Biochemist: The target is a bacterial cupin domain-containing protein: MTGDRFDRVNINDAVRSPTCAHGGFGTIEFARLLDHDDVDGECNFVDLAVVPPGASIGRHRHGPDEEEYYLVLDGSGTMRRDGVEFRVRAGDLIRNAPRGEHALDNDGDTPIRLFVFEVRVTPAAAAQ

The starting binder is a nanobody: QVQLVESGGGLVQPGGSLRLSCAASRSISGIYYVGWYRQAPGKERESVASHYEDGSTFYADSVKGRFTISRDNAKNTVYLQMNSLKPEDTAVYYCTTDSRGEFAGSWGQGTQVTVSS

Where do they meet?

Structural biologist: The structures and changes in binding described here are all predicted, not measured. Numbering runs sequentially along each chain, without an antibody scheme. Binder Phe103, in CDR3, sits in a largely hydrophobic patch formed by target Ala21, Ile28, Phe30 and Ile57, with Asp47 alongside. Binder Tyr52 and Phe58, in CDR2, cover the target stretch from Arg61 to Pro64. Binder Tyr32, in CDR1, meets the target's acidic Asp65 and Glu66, and binder Arg100 forms a salt bridge with that aspartate.

Biochemist: Were the binder to carry Y52L/E102S, how would it fare against the starting design?

Structural biologist: Likely far worse, so the start remains our baseline. Binder Tyr52 rests against target Gly63 and Pro64, while binder Glu102 only grazes target Arg32. The variant cannot be placed reliably on the target, leaving no new contacts to read and no way to blame either change alone.

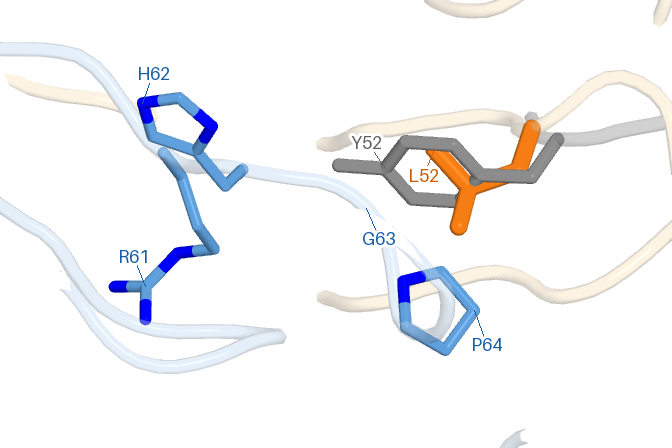
Y52L beside target Arg61, His62, Gly63 and Pro64, with the old side chain gray, the new one orange and target residues blue. The close-ups each come from a single predicted structure, whose polar contacts are dashed; the text counts only contacts that most of the models share.

Biochemist: How does F103W affect the favourability of binding?

Structural biologist: It is predicted to rise, and this becomes the baseline. Tryptophan keeps the phenylalanine's hydrophobic partners and also reaches target Thr19, Ala49 and Val116. It hydrogen-bonds to target Asp47, and its backbone pairs with that of target His22. The larger ring probably fills the patch better, while offering an NH that phenylalanine lacks. Binder Tyr32 also gains a hydrogen bond to target Glu66.

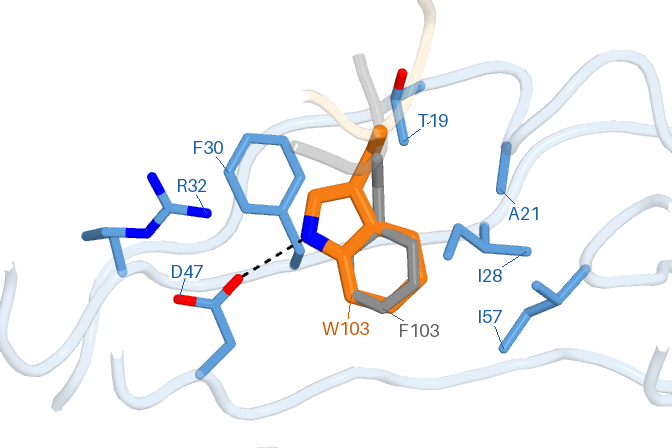
F103W among target Thr19, Ala21, Ile28, Phe30, Asp47 and Ile57.

Biochemist: How does Y33E/Y52W/F58Y/E102D alter recognition of the target?

Structural biologist: Predicted recognition improves, and all four changes carry forward. Binder Tyr58 still lies against target Arg61, and its hydroxyl allows a new hydrogen bond there. Binder Trp52 covers target His62, Gly63 and Pro64, just as the baseline's tyrosine does, while binder Glu33 and Asp102 make only glancing contact. The added bond is a plausible reason, but this round does not isolate it.

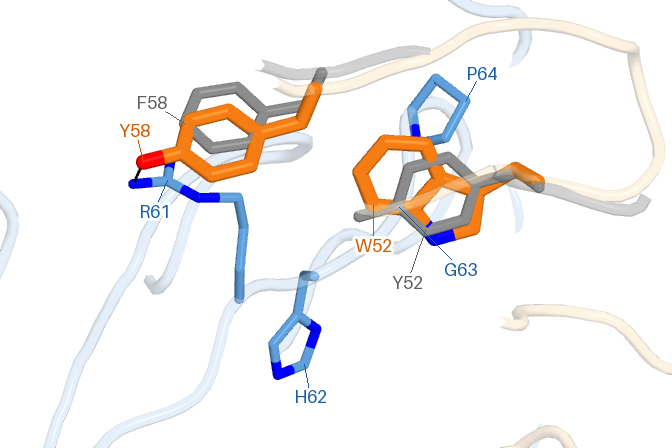
Y52W/F58Y along target Arg61, His62, Gly63 and Pro64.

Biochemist: How would W103S compare with that baseline?

Structural biologist: Likely far worse, so tryptophan stays. Serine retains contact with target Phe30 and a backbone hydrogen bond to target His22, but loses the remaining packing and the bond to target Asp47. It seems much too small for this patch. Binder Tyr32 also loses its bond to target Glu66.

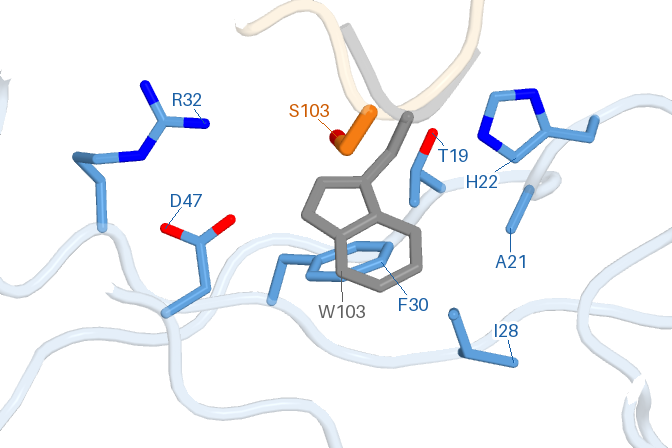
W103S with target Ala21, His22, Ile28, Phe30 and Asp47.

Biochemist: Does Y32A make binding more or less favourable?

Structural biologist: Much less, by prediction, and the baseline stands. Binder Tyr32 leans on target Gly63 and Glu66 and hydrogen-bonds to Asp65 and Glu66. Alanine has neither ring nor hydroxyl and makes no lasting contact. As a lone change, this points directly to the tyrosine's importance.

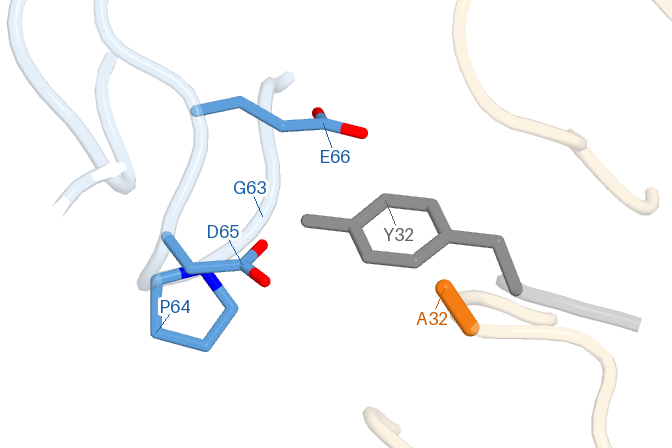
Y32A beside target Gly63, Pro64, Asp65 and Glu66.

Biochemist: What happens to recognition with Y58F/W103P?

Structural biologist: It is expected to worsen, so neither is kept. Binder Phe58 touches target Arg61 without the hydrogen bond. Binder Pro103 still meets target Thr19, Ala21 and Phe30 and pairs with the His22 backbone, but gives up Ile28, Asp47, Ala49, Ile57 and Val116. Both losses may matter, apparently outweighing a new salt bridge from binder Arg100 to target Glu66.

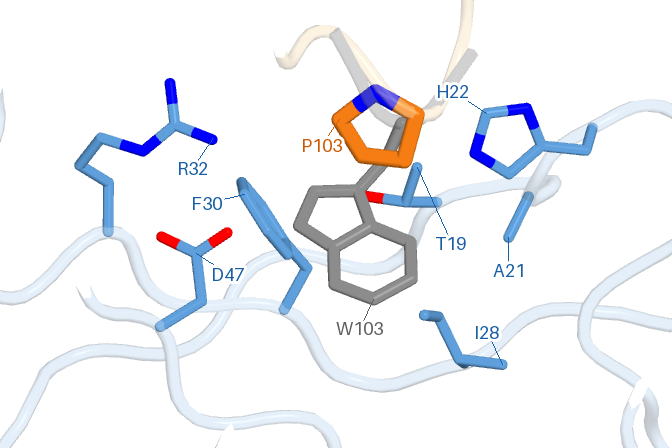
W103P with target Thr19, Ala21, His22, Phe30 and Asp47.

Biochemist: How would a binder carrying D98R/S99Q fare?

Structural biologist: Likely better, and the pair joins the baseline. In CDR3, binder Asp98 only brushes target His22, whereas arginine forms a salt bridge with target Glu66. Binder position 99 has no persistent contact before or after. Replacing a negative charge with a positive one near an acidic surface is the likelier explanation, though the two changes are not separated.

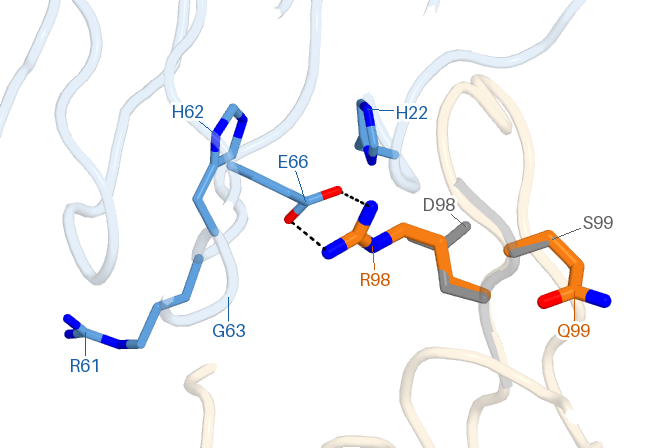
D98R/S99Q near target His22, Arg61, His62 and Glu66.

Biochemist: What does Y32D/G101R do to the favourability of binding?

Structural biologist: It is computed to fall sharply, and both are dropped. Binder Asp32 loses the tyrosine's contacts and brings a negative charge toward the target's acidic pair. Binder Arg101 keeps the glycine's backbone bond to target Arg32 and adds packing against target Asn44 and Phe45. Given Y32A, losing the tyrosine could suffice to explain this, so the arginine's own effect is unknown.

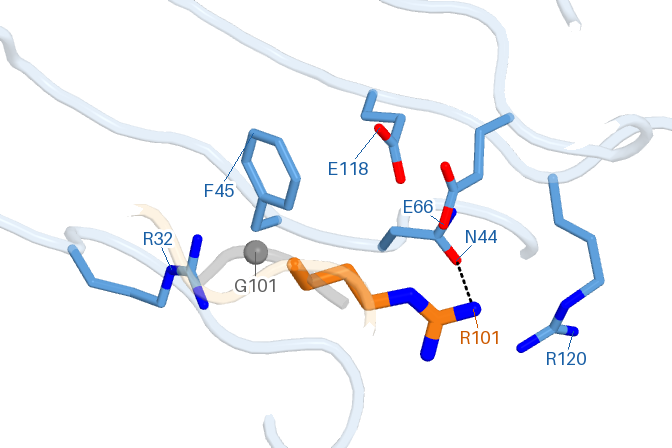
G101R beside target Arg32, Asn44, Phe45 and Arg120.

Biochemist: How does recognition respond to Y32K/Y58L?

Structural biologist: It worsens in the prediction, leaving the baseline in place. Binder Lys32 forms a salt bridge with target Asp65 and touches Glu66, but loses Gly63 and the hydrogen bond to Glu66. Binder Leu58 lies against target Arg61 and Arg99, with no hydroxyl to bond to either. A complementary charge may only partly replace tyrosine, although the leucine could share the blame.

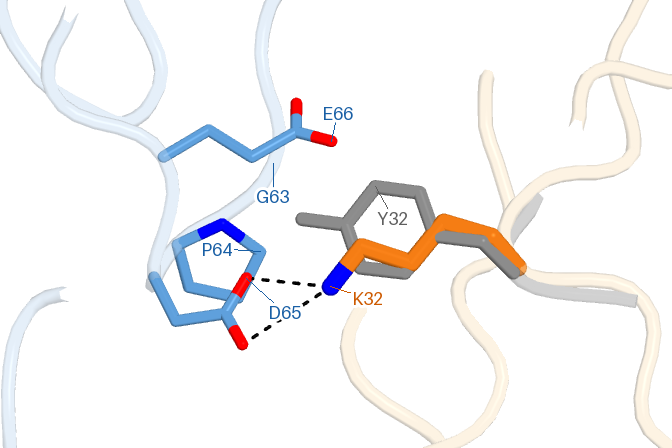
Y32K beside target Gly63, Pro64, Asp65 and Glu66.

Biochemist: Where would S56R stand relative to the baseline?

Structural biologist: Likely on par, and it is not adopted. Binder Ser56, in CDR2, scarcely reaches the target. Arginine extends to target Pro64 and Pro123, but puts its charge near target Arg99. Added packing and repulsion may roughly cancel.

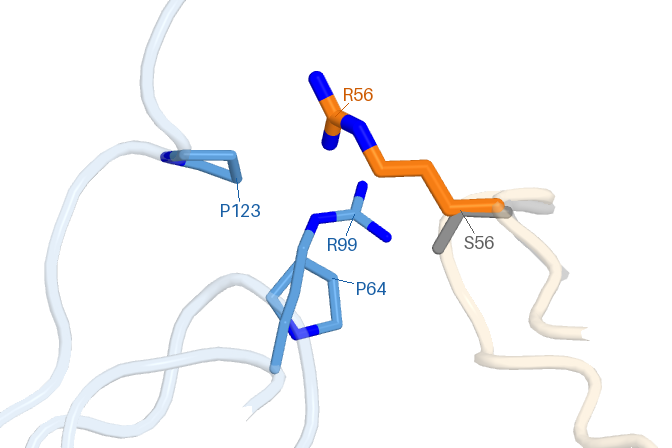
S56R with target Pro64, Arg99 and Pro123.

Biochemist: How does the favourability of binding shift with Y32R/E53H/D102N/W103N?

Structural biologist: It is predicted to drop steeply, so none carries forward. Binder Arg32 forms salt bridges with target Asp65 and Glu66, though close to target Arg120. Binder His53 replaces a like-charge approach to target Asp65 with a hydrogen bond, and binder Asn102 remains peripheral. However, binder Asn103 abandons the tryptophan's hydrophobic partners for target Phe45, and binder Arg100 loses its salt bridge. Losing tryptophan is the main suspect, by analogy with W103S, but the changes are entangled.

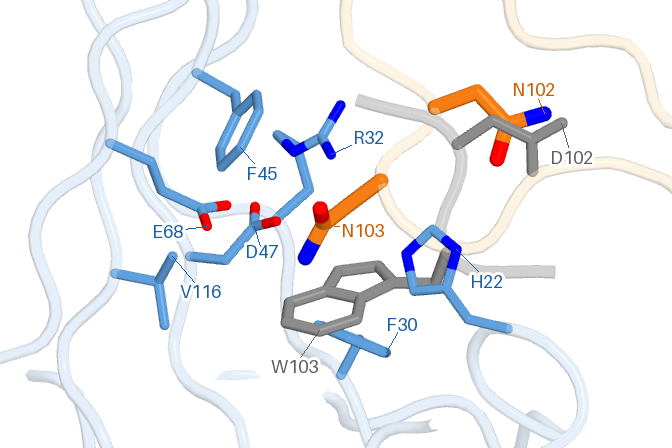
D102N/W103N among target His22, Phe30, Arg32, Phe45 and Asp47.

Biochemist: What does W52Y do to recognition?

Structural biologist: Modelled recognition improves, making this the baseline. The restored tyrosine keeps target Gly63 and Pro64 but loses His62. Elsewhere, the binder's framework Tyr37 gains a hydrogen bond to the backbone of target Arg61, while binder Tyr32 loses its bond to target Glu66. The smaller ring may let the surfaces settle together differently, but the contacts give no clear explanation.

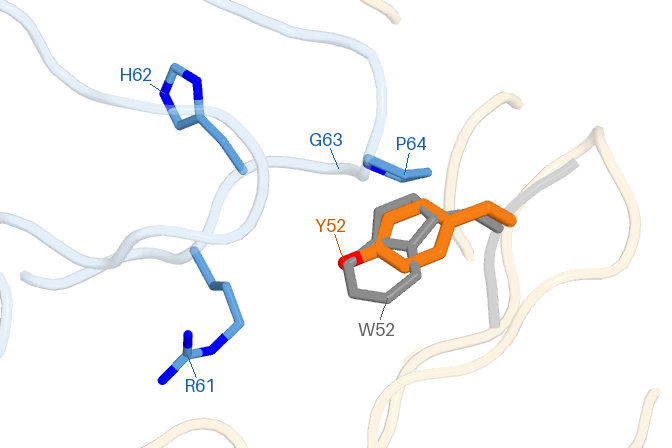
W52Y along target Arg61, His62, Gly63 and Pro64.

Biochemist: How would the binder do with Y58Q?

Structural biologist: Likely about the same, so tyrosine remains. Glutamine still touches target Arg61 and trades the hydrogen bond there for bonds to target Arg99 and the backbone of target His62. Target Arg59 also switches its salt bridge from binder Glu44 to Glu46. One polar arrangement seems to substitute for another.

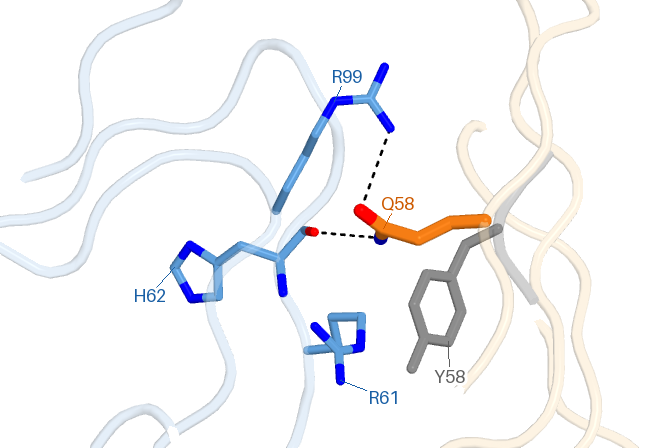
Y58Q with target Arg61, His62 and Arg99.

Biochemist: Is binding more or less favourable with Y32I/E33L/R100P/D102G?

Structural biologist: Far less, according to the prediction, and the baseline holds. No trustworthy arrangement of the complex emerges. The changes remove the side chains of binder Tyr32 and Arg100, both partners of target Asp65, whereas binder Glu33 and Asp102 have little contact to lose. Proline and glycine might also reshape CDR3, but no single cause can be assigned.

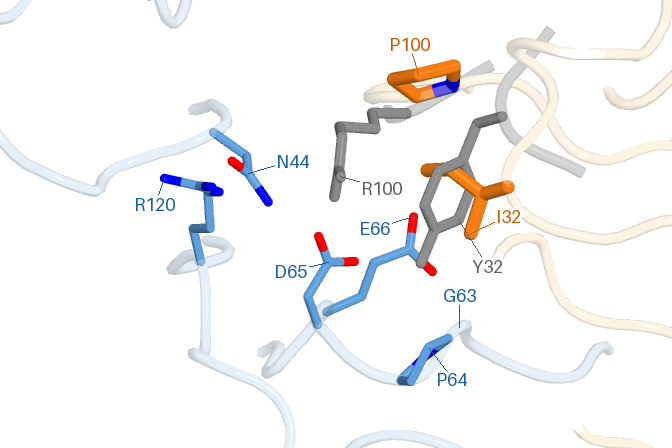
Y32I/R100P near target Asn44, Gly63, Asp65, Glu66 and Arg120.

Biochemist: How does A104N alter recognition?

Structural biologist: It is expected to worsen, so alanine stays. Binder Ala104, in CDR3, skims target Thr19, Cys20 and His22, and asparagine adds hydrogen bonds to the backbones of the latter two. Its neighbour Trp103 then loses target Thr19 and swaps its backbone pairing with target His22 for other contacts there. Binder Tyr37 also loses its bond to target Arg61. The new bonds may come at the price of disturbing better ones.

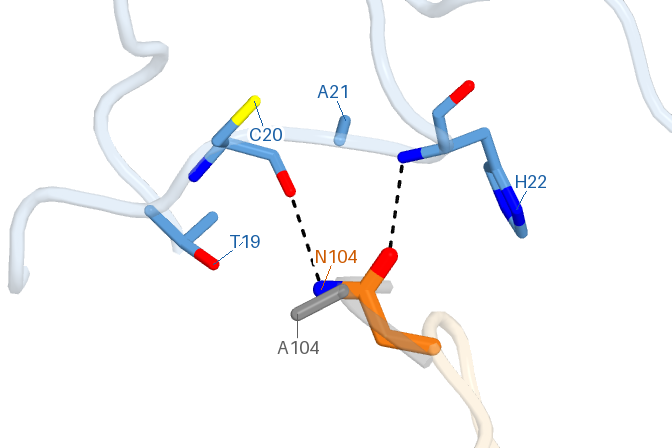
A104N beside target Thr19, Cys20, Ala21 and His22.

Biochemist: Which design comes out best overall?

Structural biologist: The baseline after W52Y, which differs from the start by Y33E/F58Y/D98R/S99Q/E102D/F103W. It is predicted to bind far better than the start, with a confidently modelled interface. Its sequence is: QVQLVESGGGLVQPGGSLRLSCAASRSISGIYEVGWYRQAPGKERESVASHYEDGSTYYADSVKGRFTISRDNAKNTVYLQMNSLKPEDTAVYYCTTRQRGDWAGSWGQGTQVTVSS

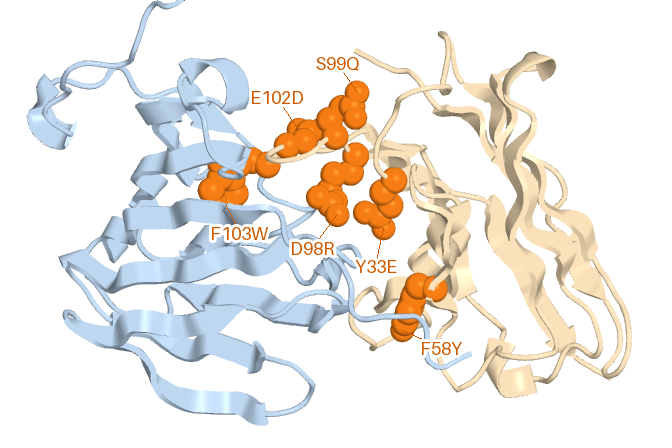
The final complex, with the target pale blue, the binder pale orange and side chains that differ from the start as orange spheres.

Biochemist: So what does this target want from a binder?

Structural biologist: The predictions favour two aromatic anchors. Binder Trp103 covers the hydrophobic patch while bonding to target Asp47, and binder Tyr32 combines packing with a hydrogen bond to target Asp65. They also favour designs with positive charge facing target Asp65 and Glu66, supplied by binder Arg100 and Arg98. Along target Arg61 to Pro64, tyrosine is preferred to tryptophan at binder position 52, and position 58 suits a side chain that both packs and hydrogen-bonds, whether tyrosine or glutamine.

They argue against replacing either anchor, even where new salt bridges appear, and against asparagine at binder position 104. An added contact seems to offer little if it brings like charges together or unsettles the tryptophan.